# Side-chain swaps in a minibinder against YfiH

The target is the laccase domain protein YfiH from unclassified Acidobacteriota.

Target sequence, possibly one domain of the protein: MARPALSPVRDLDPAGLRVLAPERWCDRAAGVRVCFSGAEGGGELPATIAAVEPAGTGVSWLRQVHGRTVVAIRTERGECGEGDALVSSAQGLALAVVTADCVPVLIGGDGWIAAVHAGWRGVVAGVVTEALARLPGSPAARTAWIGPAIGPCCYEVGEEVAAALAVATSAAVIRRGAGAVRPHADLGRAVAHQLAAGGVGEIRRLGLCTRCGGAGLHSYRRDGRRAGRNVSWIVRD

Starting minibinder: MRIKEFRLRNRGKDYIVYIIRLDDEPIVGFRTEDGSSIRTFYSNEFDRLSRYFSKRQSRYIKREFRKFVRRR

Here is the predicted structure of the unmutated complex.
């Protein structure tokens, strides 16, 4: 059998996905709904999601630590422990992650959902590949969404971070401009490499830069400790 | 941060194996050169290496990991 080509990343048009607010983008595929939300996410996670999802929809999230721990959710709601990825097959339950520059990754298909928070440490430690490994069944049945994150236009990193990302994913995720002294990293592309290597059937990317891309997205690189958090979630249809 | 990288060939595929210290935790990972597989392991997960490598290759990876940890 010929080796199949790795799944191409489909770039999503933000204008076509806006729902009820300029800082909210929603999509659906593979039996799931996904949403990415910016400026309105300064409030609590349940309130942000309740503005969009039907009454009675539960919400689960984690105390994120930039590691690779994956938490399986059966019925638990609220803050469900420490970790950087959630997986579930429950209906009526949204899995949520929060970000300000790190990559929100939402994965759905064949009755399963996952939400992943992936910063450079999580990428190198393998949080995306661990989340995929915790989903039963074939990765070919999955659709993954890569949400707004700091882009290579803005994400200047040290040489050691660049080397770690390159060795763990691909040298192609590191950009060095003409005359540039320090490398820039494309975290979303690094995540895309891991999803493709995991055999995910379809990868979609909302390629908005949280630092310079406008649209009211929160960025730690821009605003420091005063930054709010972007809220991203996935729920079964 | 220090990175050790080497190549192994198994079942007709070329692997890039790497060892890196992330904060205080050394990890072993691999990716295939064609990008079709990427995995990462902590030291307490090394029994899983045999799913991807021969016994001899797994022992080699573990030996290189121990050398890496000793060198700080």
């Amino acid at each position: 059998m010929a080796r199949p080509a790795l799944s191409p990343v489909r770039d999503l048009d933000p204008a076509g996905l806006r729902v009820l607010a300029p800082e909210r983008w929603c999509d659906r595929a593979a039996g799931v709904r996904v949403c990415f939300s910016g400026a309105e996410g300064g409030g609590e996670l349940p309130a942000t999601i309740a503005a969009v999802e039907p009454a009675g929809t539960g919400v689960s999230w984690l105390r994120q630590v930039h590691g690779r721990t994956v938490v399986a959710i059966r019925t638990e709601r609220g803050e469900c422990g420490e970790g950087d990825a959630l997986v579930s097959s429950a209906q009526g339950l949204a899995l949520a992650v929060v970000t300000a520059d790190c990559v929100p990754v939402l994965i759905g298909g064949d009755g399963w959902i996952a939400a992943v928070h992936a910063g450079w440490r999580g990428v190198v430690a393998g949080v995306v590949t661990e989340a995929l490994a915790r989903l039963p069944g074939s990765p070919a049945a999955r659709t993954a969404w890569i949400g707004p994150a700091i882009g290579p236009c803005c994400y200047e990193v040290g040489e050691e971070v660049a080397a770690a990302l390159a060795v763990a994913t691909s040298a192609a995720v590191i950009r060095r401009g003409a005359g540039a002294v320090r490398p820039h990293a494309d975290l979303g592309r690094a995540v895309a490499h891991q999803l493709a290597a995991g055999g995910v059937g379809e990868i979609r990317r909302l390629g908005l830069c949280t630092r310079c891309g406008g649209a009211g997205l929160h960025s730690y690189r821009r605003d420091g400790r005063r930054a709010g958090r972007n809220v991203s979630w996935i729920v079964r249809d | 941060m220090r990175i050790k990288e080497f190549r192994l060939r198994n079942r007709g595929k070329d692997y890039i194996v790497y060892i890196i210290r992330l904060d205080d935790e050394p990890i072993v990972g691999f990716r295939t050169e064609d990008g079709s597989s990427i995995r990462t392991f902590y030291s307490n997960e090394f029994d899983r290496l045999s799913r991807y490598f021969s016994k001899r290759q797994s022992r080699y990876i573990k030996r290189e990991f121990r050398k890496f940890v000793r060198r700080r």

Every structure and every change in binding described here is a computer prediction, not a measurement.

## Design 1: K13E and D23M

The binder's Lys13, on its second strand, has no stable contact with the target. Its loop residue Asp23 forms a salt bridge with target Arg121.

Predicted affinity is lower than for the starting design, which remains the running best. Glu13 pairs with target Arg3, while Met23 lies against Arg121 with no charge to offer it. The lost salt bridge may be worth more than the new one, though the two swaps are not tested separately.

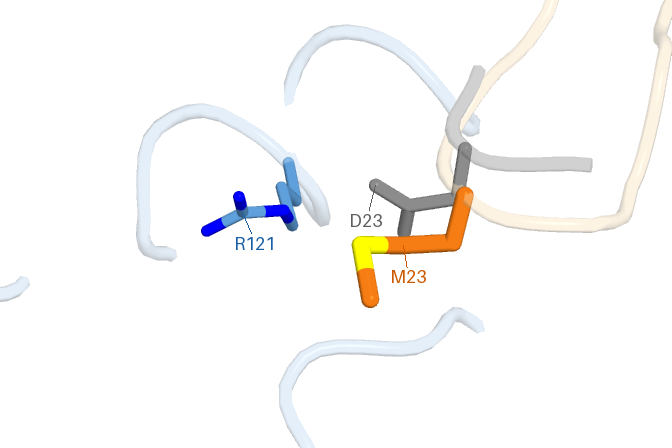
D23M beside target Arg121, with the old side chain in gray, the new one in orange and the target in blue. These views use one predicted model apiece and draw its polar contacts as dashes; a bond that most other predictions lack is treated as absent in the text.

## Design 2: I3W

Binder Ile3 sits in a loop and rests against Ala163 and Ala164 on a target helix.

Predicted affinity is far lower, and the swap is dropped. The binder can no longer be placed reliably, so Trp3 has no contacts to interpret. Its large indole ring may not fit where isoleucine meets the helix.

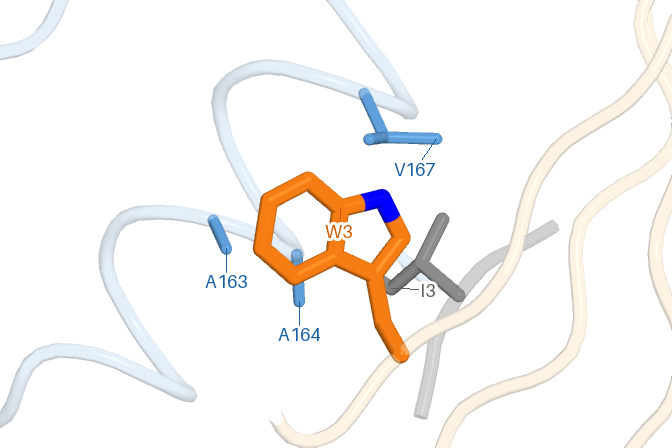
I3W with target Ala163, Ala164 and Val167.

## Design 3: F41W

Phe41, on the binder's fourth strand, makes no lasting contact with the target.

The swap gives lower predicted affinity and is not kept. Trp41 only grazes target Arg68, and the contacts do not explain the decline.

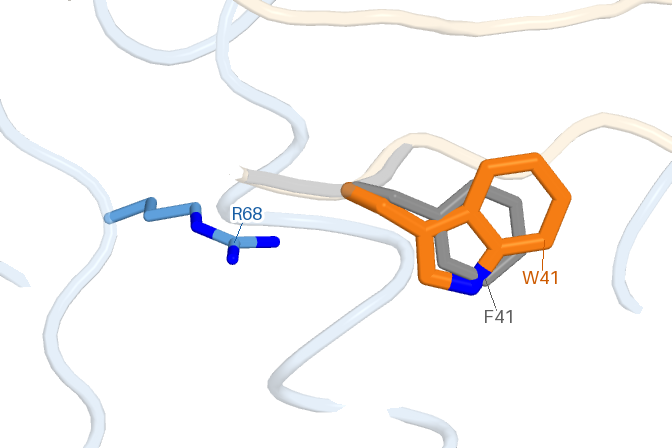
F41W near target Arg68.

## Design 4: Y18W

Tyr18, on the binder's second strand, lies against target Val167 and Ala168.

Predicted affinity is much higher, and this design becomes the running best. Trp18 keeps both contacts and adds a hydrogen bond to the backbone of Val167. Indole probably suits this spot because it can cover small nonpolar side chains while offering its NH to a backbone carbonyl. Elsewhere, binder Arg31 settles against Val167 and binder Thr40 hydrogen-bonds to the backbone of target Val124, although binder Ile20 loses target Ala164.

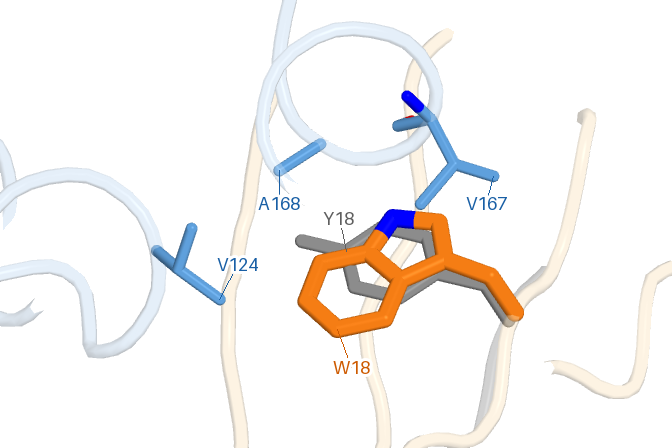
Y18W with target Val124, Val167 and Ala168.

## Design 5: M1Q and E45N

Binder Met1 touches target Trp120, Glu160 and Ala164. In another binder loop, Glu45 forms a salt bridge with target Arg68 and sits near the like-charged target Glu130.

Predicted affinity falls far below the running best, so neither swap stays. Gln1 and Asn45 both lack stable contacts, the binder shifts on the target, and its Trp18 loses the hydrogen bond to Val167. Removing a nonpolar anchor and a charge pair together plausibly loosens the interface, but the share of each is unknown.

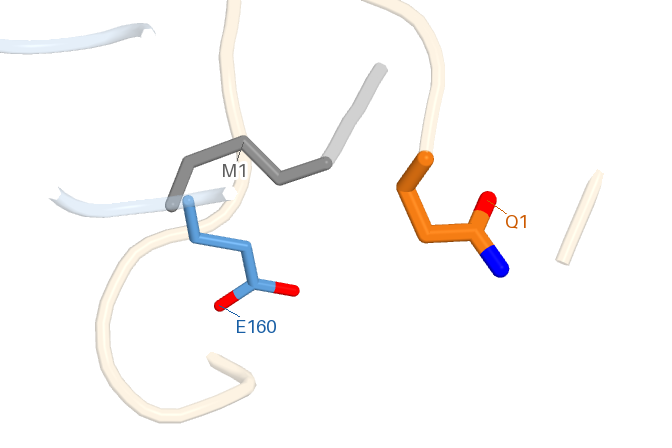
M1Q near target Glu160, with the old binder laid onto the new pose.

## Design 6: V28A and I38M

Val28, on the binder's third strand, has no persistent target contact. Ile38, on the fourth, meets His193, Gln194 and Ala197 on a target helix.

The pair yields higher predicted affinity, and both swaps join Y18W in the running best. Ala28 stays out of the interface. Met38 retains the isoleucine's partners and also reaches target Thr169, while binder Ile20 regains Ala164. The longer, flexible methionine likely fills the space between helices better, though a contribution from V28A cannot be excluded.

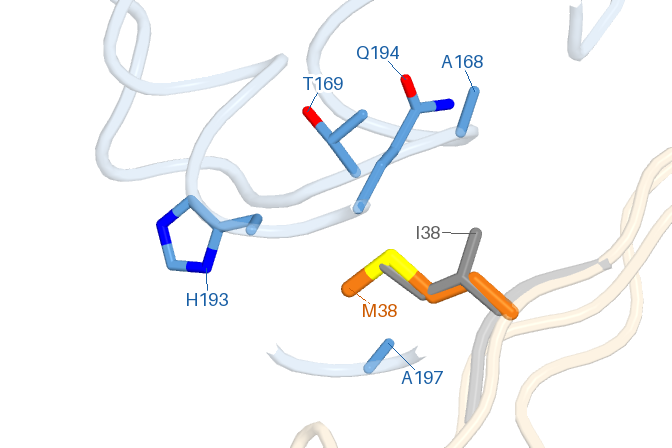
I38M among target Ala168, Thr169, His193, Gln194 and Ala197.

## Design 7: M1K

In the running best, binder Met1 rests against target Glu160 and Ala164.

Predicted affinity is much lower, and Met1 stays. Despite the acidic target residue nearby, Lys1 finds no stable partner. Binder Met38 also loses target Thr169, His193 and Ala197. As with glutamine, a polar tip seems a poor substitute for methionine's nonpolar end, and here the swap acts alone.

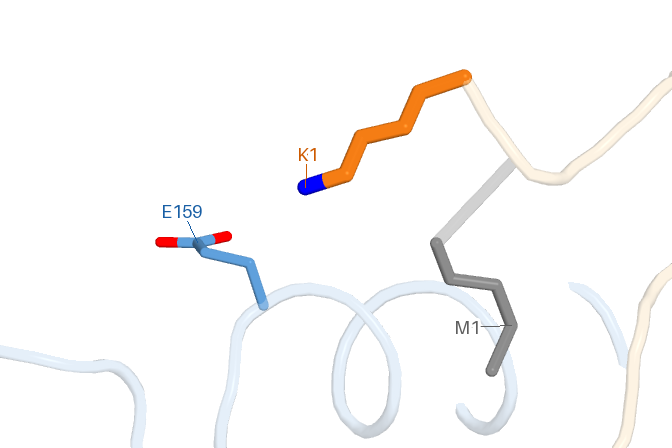
M1K near target Glu159, with the old binder laid onto the new pose.

## Design 8: E45Y and R48D

Binder Glu45 pairs with target Arg68, while Arg48, on the binder's helix, places another positive charge close to that arginine.

The result is lower predicted affinity, and the running best is unchanged. Neither Tyr45 nor Asp48 holds a target contact, and binder Trp18 loses its hydrogen bond to Val167. Any relief from charge repulsion probably fails to repay the lost salt bridge, although the swaps' effects cannot be separated.

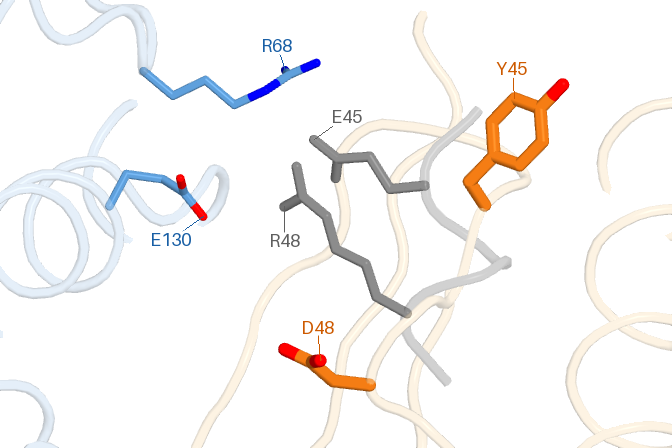
R48D and E45Y with target Arg68 and Glu130.

## Design 9: W18Y and S37A

Binder Trp18 covers target Val167 and Ala168 and hydrogen-bonds to the Val167 backbone. Ser37, on the binder's fourth strand, just brushes target Ala197.

Predicted affinity is lower, so both swaps are discarded. Tyr18 keeps the nonpolar contacts but lacks the hydrogen bond, and Ala37 is as marginal as the serine. Given design 4, losing the indole is the likelier cause.

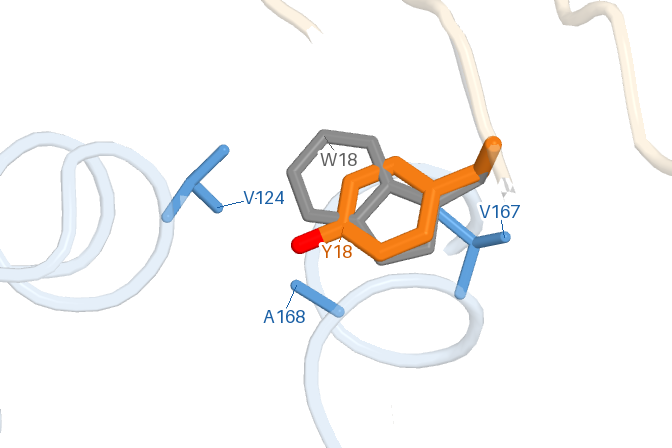
W18Y with target Val124, Val167 and Ala168.

## Design 10: M38V

Binder Met38 spans target Thr169, His193, Gln194 and Ala197.

With valine, predicted affinity is far lower, and methionine is retained. Val38 still meets Gln194 and Ala197 but no longer touches Thr169 or His193. Methionine, isoleucine and valine reach progressively less of this site, which suggests that length matters as well as nonpolar character.

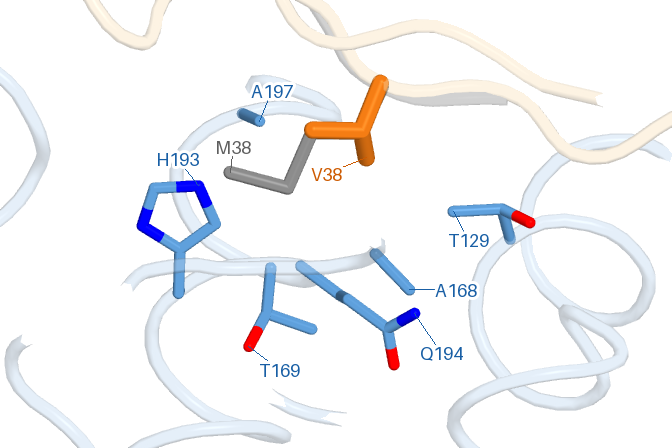
M38V among target Thr129, Ala168, Thr169, His193, Gln194 and Ala197.

## Design 11: E45D

Binder Glu45 holds its salt bridge to target Arg68.

Predicted affinity is essentially unchanged, and the running best keeps Glu45. Asp45 makes the same salt bridge with a shorter side chain. Charge appears to matter more than length here, consistent with the losses in the designs carrying neutral asparagine or tyrosine.

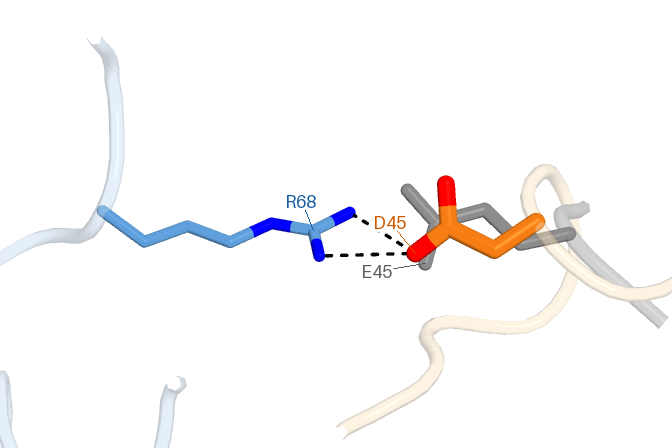
E45D beside target Arg68.

## Design 12: D23G and E45D

Binder Asp23 lies against target Arg121 and pairs with its charge, and binder Glu45 pairs with target Arg68.

Together the swaps give lower predicted affinity, and neither is carried forward. Asp45 preserves its salt bridge, but Gly23 has only a faint contact with Arg121. Since E45D alone makes little difference, D23G is the probable cause. Glycine removes the charge and may also loosen the loop.

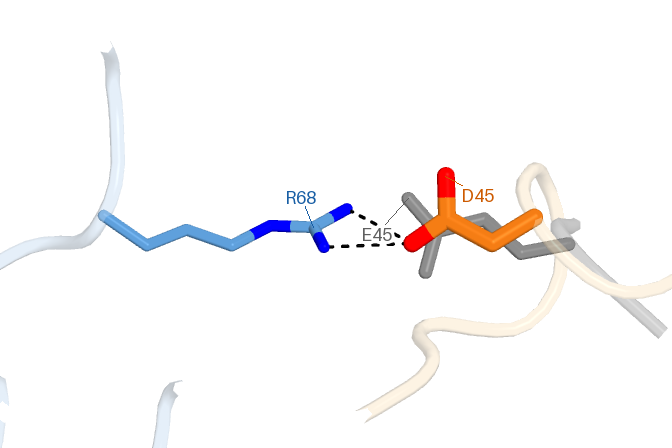
E45D, one of this design's two swaps, beside target Arg68.

## Design 13: M1I

Binder Met1 contacts Glu160 and Ala164 along a target helix.

Predicted affinity comes out lower, and the swap is set aside. Ile1 touches target Trp120, Glu160 and Val161 but gives up Ala164. Binder Trp18 also loses its hydrogen bond, and binder Leu22 loses target Ala125. Isoleucine stays engaged where glutamine and lysine do not, but its branched shape may seat the binder less well than methionine.

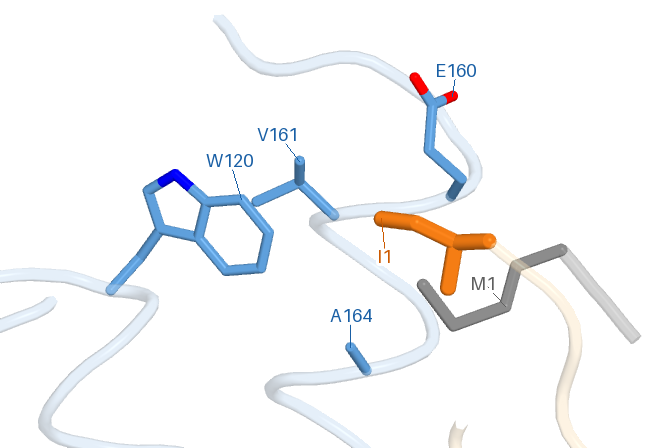
M1I with target Trp120, Glu160, Val161 and Ala164.

## Design 14: R31P and T40H

Arg31, on the binder's third strand, lies against target Val167 and hydrogen-bonds to its backbone. Binder Thr40, on the fourth strand, touches target Ala125, hydrogen-bonds to the Val124 backbone and uses its own backbone to bond with Arg68.

Predicted affinity is far lower, and both swaps are dropped. No dependable binding pose emerges. Proline lacks arginine's hydrogen-bond donors and tends to disrupt strands, while histidine may be too bulky for threonine's place. Either or both could be responsible.

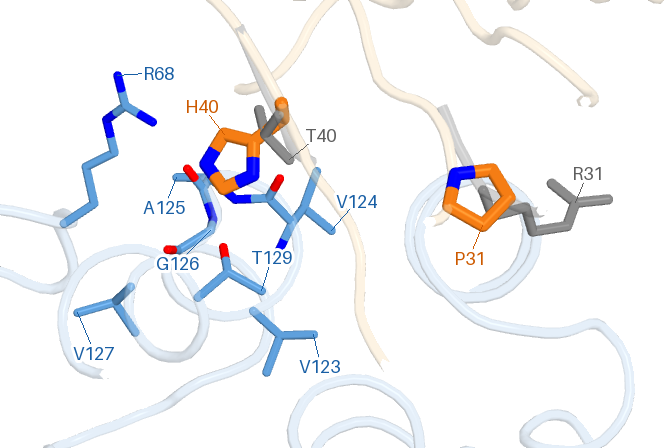
T40H and R31P, laid onto the earlier design's pose, with target Arg68, Val123, Val124, Ala125, Gly126, Val127 and Thr129.

## Design 15: D23G and S37A

Binder Asp23 forms its salt bridge with target Arg121, and binder Ser37 skims target Ala197.

Lower predicted affinity leaves the running best in place. Gly23 hardly reaches Arg121, and Ala37 remains peripheral. S37A is never tested alone, but every design that removes Asp23 loses ground, pointing to the salt bridge as the likely reason.

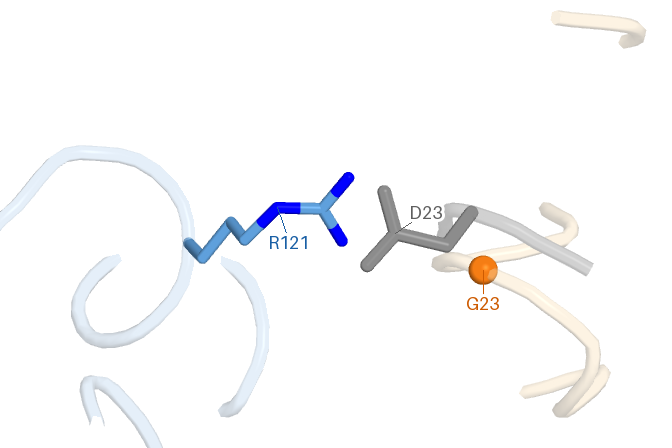
D23G beside target Arg121.

## What this target wants from a binder

The best overall is design 6, which carries Y18W, V28A and I38M. Its interface is modelled with confidence, and its predicted affinity is far higher than the starting design's.

Final minibinder: MRIKEFRLRNRGKDYIVWIIRLDDEPIAGFRTEDGSSMRTFYSNEFDRLSRYFSKRQSRYIKREFRKFVRRR

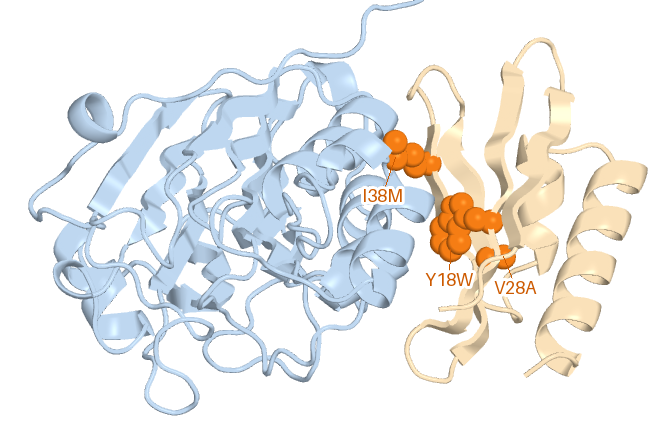
The final complex, with the target in pale blue, the binder in pale orange and the side chains that differ from the start as orange spheres.

The predictions favor nonpolar side chains fitted closely to the target's helices. Binder position 18 does best with tryptophan, which covers target Val167 and Ala168 and bonds to the backbone. Position 38 favors methionine, long enough to span target Thr169, His193, Gln194 and Ala197. Position 1 also prefers methionine, against target Glu160 and Ala164, and position 3 suits isoleucine better than tryptophan. Binder Ile20 and Leu22 extend this nonpolar surface, though neither is varied.

Around it, the predictions favor acids facing the target's arginines: aspartate at binder position 23 for Arg121, and glutamate or aspartate at 45 for Arg68. Binder Arg31 and Thr40 hydrogen-bond to the target's backbone and look worth preserving, though they are only changed together.

The predictions argue against polar or branched replacements for Met1, tryptophan at 3 or 41, a short side chain at 38, neutralizing either acid, and combining proline at 31 with histidine at 40.